Recognition of the exodeoxyribonuclease 7 small subunit by an antibody Fv

The target is the small subunit of exodeoxyribonuclease 7 from Chloroflexota, part of an enzyme that degrades single-stranded DNA. The site spans a loop near its N terminus and neighboring helical surfaces, where aliphatic side chains lie among charged ones.

Target sequence: MAKTDKTPLALTYEQAFSELESIVEAMENQQQPLDETMKLFERGQILSQHCTSLLDNAELRIKELNTSKSSLDKED

Starting Fv: VH: QVQLVQSGAEVKKPGASVKVSCKASGYTSDFSYDHWVRQAPGQGLEWMGRIDPDVGLTKYAPRLQDRVTMTRDTSTSTVYMELSSLRSEDTAVYYCARVDYYYDPSRFYWGQGTTVTVSS VL: DVVMTQSPLSLPVTLGQPASISCKSSQSLDEFLGNSVLNWFQQRPGQSPRRLIYEASRRDSGVPDRFSGSGSGTDFTLKISRVEAEDVGVYYCMQELHDPHTFGQGTRLEIK

Predicted complex (target, then binder):
């Protein structure tokens, strides 16, 4: 199955960010074969997209709360 | 279905090393972590560390960091935990465990445990 | 290290009655979006541990609905609505937010 059929990652933001930091350190501090570096880079891209998705979800929830608050404030 | 099968019981002398294997059937290289947890006789559970079996990244409990090494062999779907400079207090059952954070975090798989006895 | 403190450490329960186990952490277990990264494990005599609950309140696949988890922040509870003979064992909470991951001391559940 293609990548688009997968369920979302269940990692927390803190877990995903911590692994992303470890990946960056591994890529900067070691001379590795190209294929191992590409695996780390691909994992980093997936983790970065996951972090972005979590932040987007948090932003949407904040917008929903502000919209509800604005409606409630209107009547008084 | 994922099954985790561990290597057999070991008896070691103080100062030796032990290497316990954990083979996954149905293993995938996506976002999963293999955790190692040990349990001394009559005691509770202690987390030793984890390995990402796809990319090989590890995190170790600080108390064990100087003595533990975790590795993987993707061709055999096997992870290894090696503990060096063994002491009598390292006598325990050693478990591997796996969760798939990408597809099904509601399933947590455990190996059957490996008894390691350290005695003079 | 995050200290996980369980109470009680020994819990004799009459068959068919409810049971409740408390777990307190020395630091908040709430992640960025507000979910609590707290697990509950059961270990029956002579067996490997089994996870019952993840994210404080979500049951693992195949876990009976008589098991429920609740709580957030630093205070968490595992409840068994009606204790059965097969529930005998040791129960552990474990936090997975902070490195190193840490377990509570365990609560031994027995039928009186």
């Amino acid at each position: 199955m293609a990548k688009t059929d997968k369920t979302p990652l269940a990692l927390t933001y803190e877990q995903a960010f911590s692994e992303l930091e470890s990946i960056v350190e591994a890529m900067e501090n070691q001379q590795q074969p190209l294929d191992e570096t590409m695996k780390l880079f691909e994992r980093g891209q997936i983790l970065s997209q996951h972090c972005t998705s979590l932040l987007d979800n948090a932003e949407l929830r904040i917008k929903e709360l502000n919209t509800s608050k604005s409606s409630l404030d209107k009547e008084d | 279905q994922v099954q985790l099968v561990q290597s057999g019981a070991e008896v070691k002398k103080p100062g030796a090393s032990v290497k316990v294997s954990c083979k996954a059937s149905g293993y995938t290289s996506d976002f999963s972590y293999d955790h190692w947890v040990r349990q001394a006789p009559g005691q509770g559970l202690e987390w030793m560390g984890r390995i990402d079996p796809d990319v090989g990244l590890t995190k170790y409990a600080p108390r064990l960091q100087d003595r533990v090494t975790m590795t993987r062999d993707t061709s055999t779907s096997t992870v290894y935990m090696e503990l060096s400079s063994l002491r009598s207090e390292d006598t325990a059952v050693y478990y591997c465990a796996r969760v798939d954070y990408y597809y099904d975090p509601s399933r947590f798989y455990w190996g059957q445990g490996t008894t390691v006895t350290v005695s003079s | 290290d995050v200290v996980m403190t369980q109470s009680p450490l020994s819990l004799p329960v009459t068959l068919g009655q409810p049971a409740s186990i408390s777990c307190k952490s020395s630091q908040s277990l709430d992640e960025f979006l507000g979910n609590s990264v707290l697990n509950w494990f059961q270990q029956r005599p002579g067996q490997s541990p089994r996870r019952l609950i993840y994210e404080a309140s979500r049951r693992d696949s195949g876990v009976p609905d008589r098991f429920s988890g609740s709580g957030s922040g630093t205070d968490f509870t595992l409840k068994i609505s009606r204790v059965e003979a097969e529930d005998v064992g040791v129960y552990y909470c474990m936090q997975e937010l902070h490195d190193p991951h840490t377990f509570g001391q365990g609560t031994r559940l027995e039928i009186k």

Numbering runs sequentially along each chain and follows no antibody scheme. Binder residues are marked VH or VL, and unmarked residues belong to the target. None of these binders has been made or assayed, and all structures and outcomes are computed. Each design is built on the best so far, called the working design, and compared with it.

The first design carries VL V37Y in CDR-L1, where the valine only grazes target T12. With this substitution, the Fv is predicted to bind much as before, and the valine stays. The tyrosine does rest against T12, but that contact seems to add little.

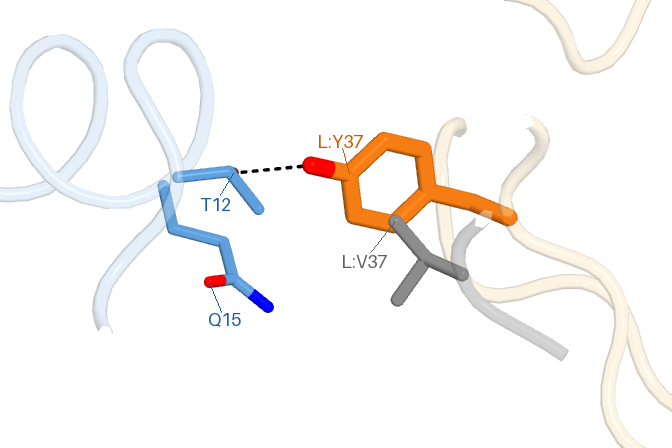
VL V37Y near target T12 and Q15, with the old side chain gray, the new one orange and target residues blue. In every panel, a dashed line is a polar contact in that particular model; only those that persist from model to model count as bonds in the text.

VL F32E replaces a CDR-L1 phenylalanine that lies against Y13 and L55 and has a backbone hydrogen bond to E14. Against the working design, predicted binding is about unchanged, and the substitution is not kept. The glutamate gives up the ring's contacts and sits near the like charge of E14, so the contacts do not explain why it is tolerated.

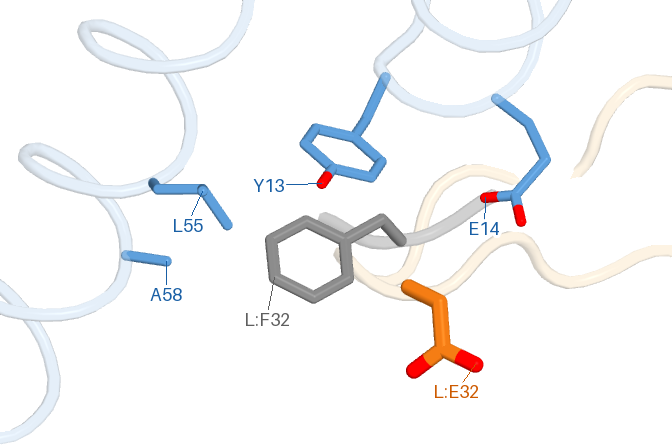
VL F32E with target Y13, E14, L55 and A58.

VH F31Y adds a hydroxyl to a CDR-H1 ring nestled among L9, R43, I46 and L47. In silico, it should scarcely alter affinity, so phenylalanine remains. The tyrosine loses L9 and L47, while gains elsewhere, including a salt bridge from VH R50 to E19, may compensate.

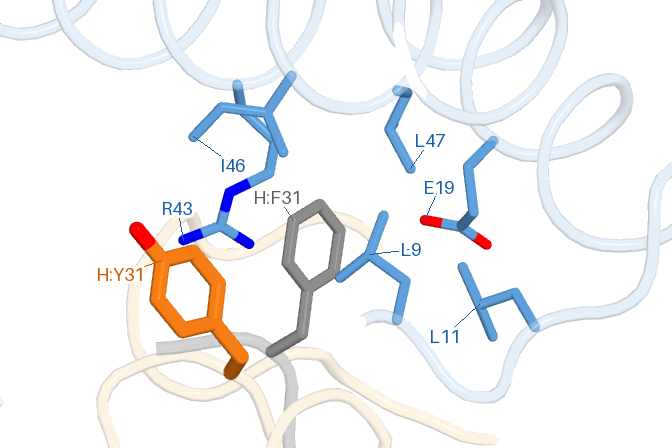
VH F31Y with target L9, R43, I46 and L47.

VH Y102N changes a CDR-H3 tyrosine that leans on L9 and has a backbone hydrogen bond to T7. If it goes ahead, the working design is expected to be outperformed, and so it is carried forward. The asparagine only skims K6 through L9, but VH Y101 gains a main-chain hydrogen bond with L9, and VH F31 moves from L9 to P8. A smaller side chain may let the two backbones pair more closely.

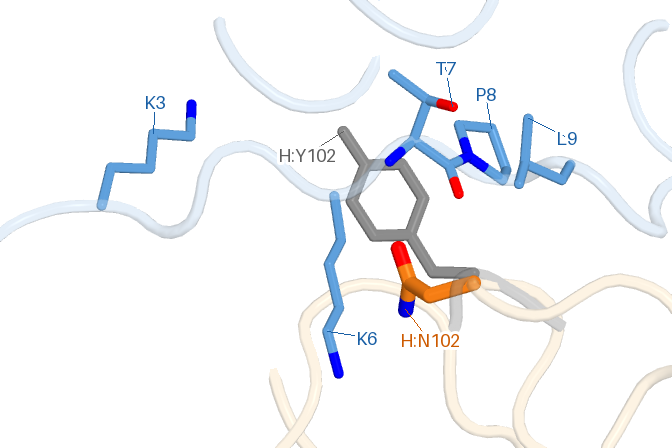
VH Y102N beside target K6, T7, P8 and L9.

VH D52V removes a CDR-H2 aspartate that forms a salt bridge with R43 but also lies close to acidic E19. Taken on its own, it appears to favor binding in the model, and it joins the working design. The valine packs against E19, and VH Y33 now reaches L11. Relief of charge repulsion probably outweighs the lost salt bridge, especially as VH D54 still pairs with R43.

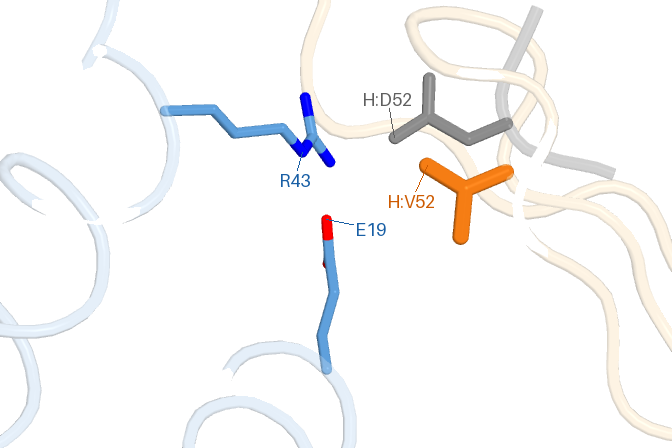
VH D52V with target E19 and R43.

The next design combines VH V52L, VH D54E and VH K59P in CDR-H2 with VH S106K in CDR-H3. Beforehand, the valine touches E19, the aspartate forms salt bridges with K39 and R43, the lysine hydrogen-bonds to S18, and the serine brushes A10. When the set is modeled, the complex is greatly destabilized, and the working design stands. Leucine still meets E19, and the new lysine remains peripheral, but glutamate forfeits the salt bridges and proline the bond to S18. These polar losses are plausible causes, though neither is isolated.

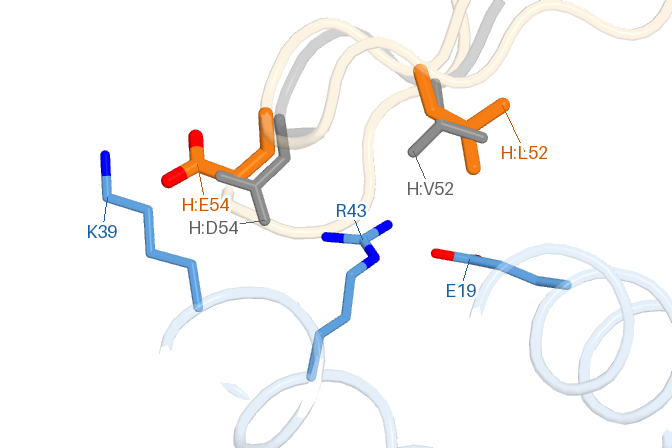
VH D54E and VH V52L with target E19, K39 and R43.

Another design brings together VH F31Y, VH V52A, VH N102E and VL L33F. In the working design, the phenylalanine contacts K6, P8, R43, I46 and L47, and the valine contacts E19. The asparagine bonds to the backbone of D5, and the CDR-L1 leucine rests on L54. With these substitutions, the Fv is predicted to bind far less avidly, and none is kept. Alanine no longer reaches E19, glutamate loses D5, and tyrosine gives up K6, P8 and L47 while gaining L9. The added reach of VL F33 to A58 apparently cannot offset the combined losses.

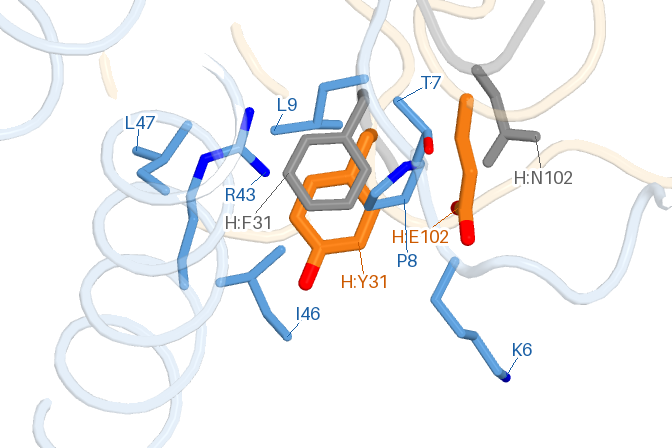
VH F31Y and VH N102E with target K6 through L9, R43, I46 and L47.

VH Y33H alters a CDR-H1 tyrosine that packs against L11 and E19 and hydrogen-bonds to the latter. In silico, it should lower affinity, so tyrosine is retained. Histidine preserves the hydrogen bond but not the packing, which suggests that the larger ring matters in its own right.

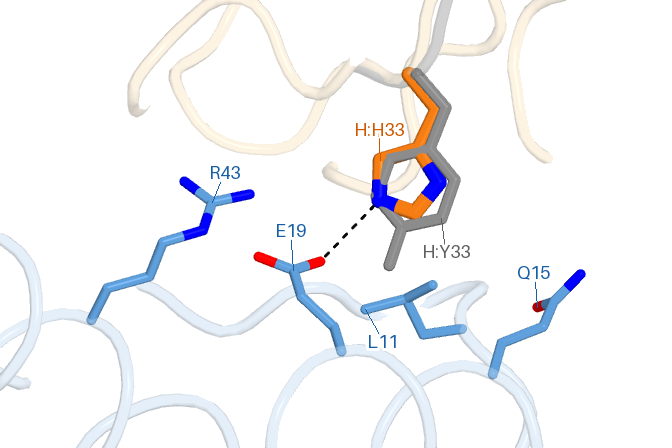
VH Y33H with target L11, Q15, E19 and R43.

VH V52G removes the side chain that rests against E19. If it goes ahead, the working design is expected to be much the better binder, and valine therefore stays. Glycine makes no lasting contact, the Fv shifts on the target, and VH D54 loses its salt bridge to R43. The valine probably both fills space and steadies CDR-H2, which flexible glycine would do poorly.

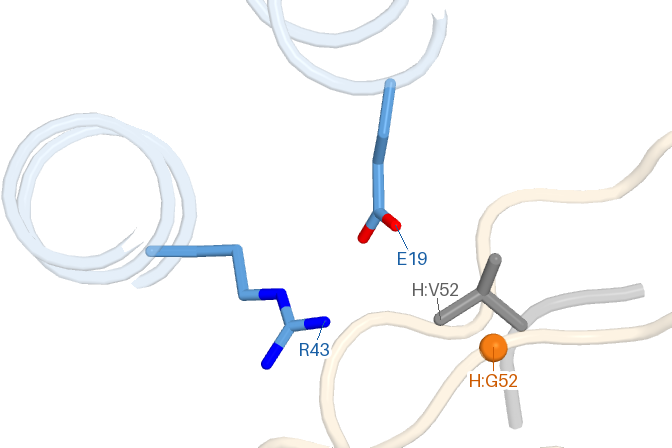
VH V52G with target E19 and R43.

VH F31G takes away the ring that spans K6 and P8 near the target's N terminus and R43, I46 and L47 on a helix. On its own, it appears to disfavor modeled binding strongly and is set aside. Glycine keeps only a glancing contact with R43. The salt bridge from VH D54 to R43 and the backbone bond from VH Y101 to L9 also disappear, so the ring seems to support its neighbors' contacts as well as burying nonpolar surface.

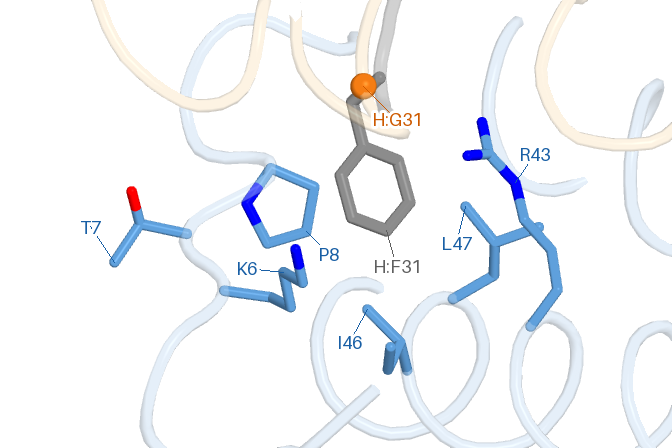
VH F31G with target K6, P8, R43, I46 and L47.

VH Y101F and VH N102G come next, together with VL E31G and VL V37Y. The CDR-H3 tyrosine pairs its backbone with L9 and A10, lies against A10, L11 and Q15, and hydrogen-bonds to Q15. The asparagine bonds to D5, the CDR-L1 glutamate sits near acidic E14, and the valine has no steady partner. When these substitutions are modeled, the complex is stabilized, and all four enter the working design.

VL Y37 now packs against T12, E14 and Q15 and hydrogen-bonds to T12 and E14. VH F101 keeps the ring's packing and the backbone bond to A10, while both glycines hardly meet the target. Since VL V37Y alone is about neutral in the starting Fv, its surroundings may matter: removing the negative charge at VL 31 could help the tyrosine approach E14. No single substitution can be given the credit.

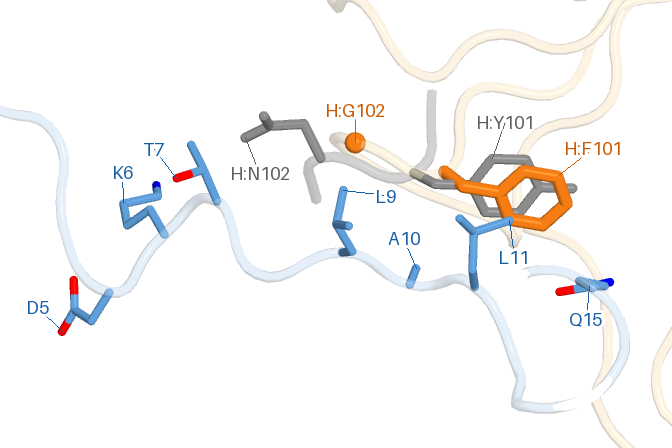
VH Y101F and VH N102G with target D5, T7, L9, A10, L11 and Q15.

The following design carries VH F31Y, VH V52A, VH F101Y and VL L33F. Before the change, VH F31 touches L9, R43 and L47; VH V52 touches E19; VH F101 covers A10, L11 and Q15; and VL L33 meets Y13 and L54. When this set is modeled, the complex is destabilized, and the set is dropped. Both tyrosines preserve the packing, VH Y101 adds a hydrogen bond to Q15, and VL F33 extends to L55 and A58. Alanine's loss of E19 is a likely cost, consistent with the glycine result there, although the other substitutions may contribute.

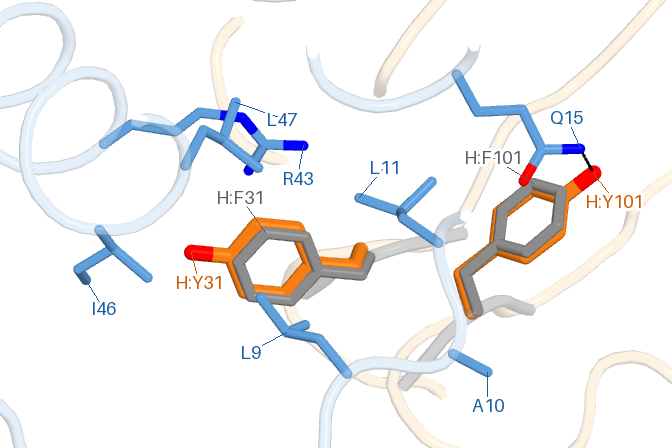
VH F101Y and VH F31Y with target L9, A10, L11, Q15, R43 and L47.

VH D54K and VH T58N in CDR-H2 are combined with VL L33I and, in CDR-L3, VL L97V. The aspartate pairs with R43 and the threonine grazes S22, while VL L33 lies on Y13 and L54 and VL L97 on E14. With these substitutions, the Fv may well bind far less avidly, according to the prediction, and the working design is unchanged. No reliable placement on the target emerges, so new contacts cannot be described. A lysine facing R43 would turn attraction into repulsion, which is one possible explanation.

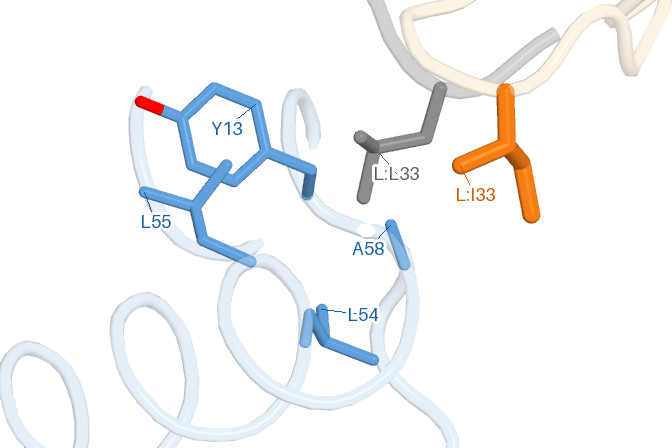
VL L33I, laid onto the working design's pose, with target Y13, L54, L55 and A58.

A further design joins VH D30E, VH F31Y, VH F101Y and VL Y37V. The CDR-H1 aspartate has a backbone hydrogen bond to R43. VH F31 rests on L9, R43 and L47, VH F101 on A10, L11 and Q15, and VL Y37 on T12, E14 and Q15. Against the working design, the result is predicted to be a poorer binder and is not adopted. VH E30 keeps the backbone bond and VH Y101 adds a bond to Q15, but VH Y31 loses L47 and VL V37 holds none of the tyrosine's contacts. This fits a useful role for VL Y37 without isolating it.

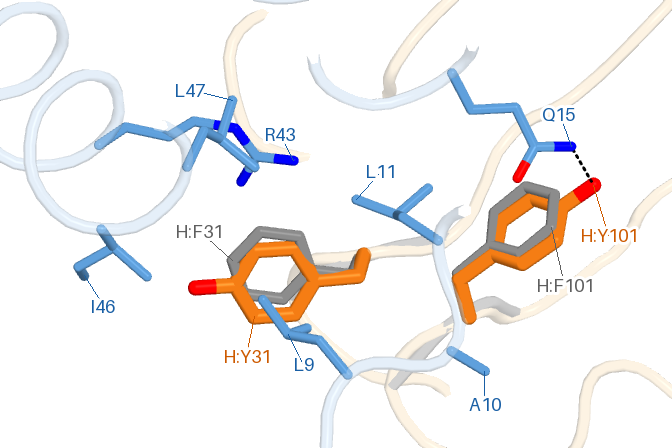
VH F101Y and VH F31Y with target L9, A10, L11, Q15, R43 and L47.

VH V55W and VH L57R in CDR-H2 accompany VH F101Y and VL G31K. The valine sits against L40 and R43, the leucine against S22, I23 and L40, and the phenylalanine against A10, L11 and Q15, while the glycine just reaches E14. In silico, the combination should lower affinity sharply, and it is not carried forward. The modeled pose is too uncertain to assign contacts. Added bulk and charge may disrupt the aliphatic patch around I23 and L40, though the individual effects cannot be separated.

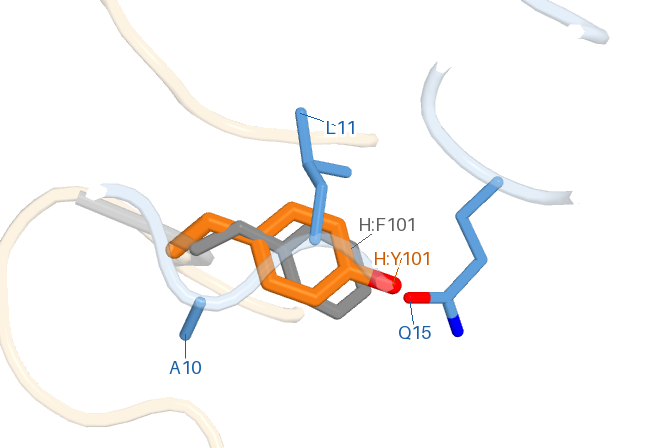
VH F101Y, laid onto the working design's pose, with target A10, L11 and Q15.

The best design overall is the eleventh, which is predicted to bind far better than the start. It differs from the start by VH D52V, VH Y101F, VH Y102G (by way of asparagine), VL E31G and VL V37Y.

Final Fv: VH: QVQLVQSGAEVKKPGASVKVSCKASGYTSDFSYDHWVRQAPGQGLEWMGRIVPDVGLTKYAPRLQDRVTMTRDTSTSTVYMELSSLRSEDTAVYYCARVDFGYDPSRFYWGQGTTVTVSS VL: DVVMTQSPLSLPVTLGQPASISCKSSQSLDGFLGNSYLNWFQQRPGQSPRRLIYEASRRDSGVPDRFSGSGSGTDFTLKISRVEAEDVGVYYCMQELHDPHTFGQGTRLEIK

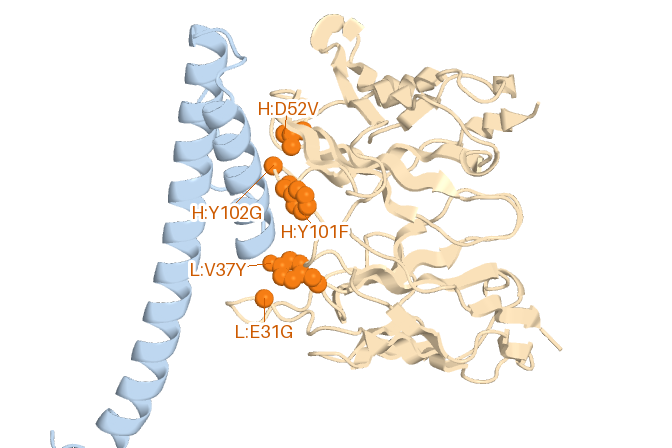
The whole final complex, with the target pale blue, the binder pale orange and side chains that differ from the start as orange spheres.

Against this target, the predictions favor aromatic rings at VH 31, covering L9, R43 and L47, and at VH 33, where tyrosine both packs and hydrogen-bonds to E19. They favor valine at VH 52, uncharged beside E19 yet large enough to reach it, and a residue smaller than tyrosine at VH 102. On the less direct evidence of combined substitutions, they favor aspartate at VH 54 for R43, aliphatic residues at VH 55 and VH 57 around L40, and lysine at VH 59 for S18. Similar evidence supports a ring at VH 101 over A10 and L11, and tyrosine at VL 37 with glycine at VL 31 near E14. VL 32 appears more tolerant than its contacts suggest. The predictions argue against shrinking VH 31, VH 33 or VH 52, against an acid at VH 52, and, more tentatively, against bringing bulk or positive charge into the part of CDR-H2 that faces L40 and R43.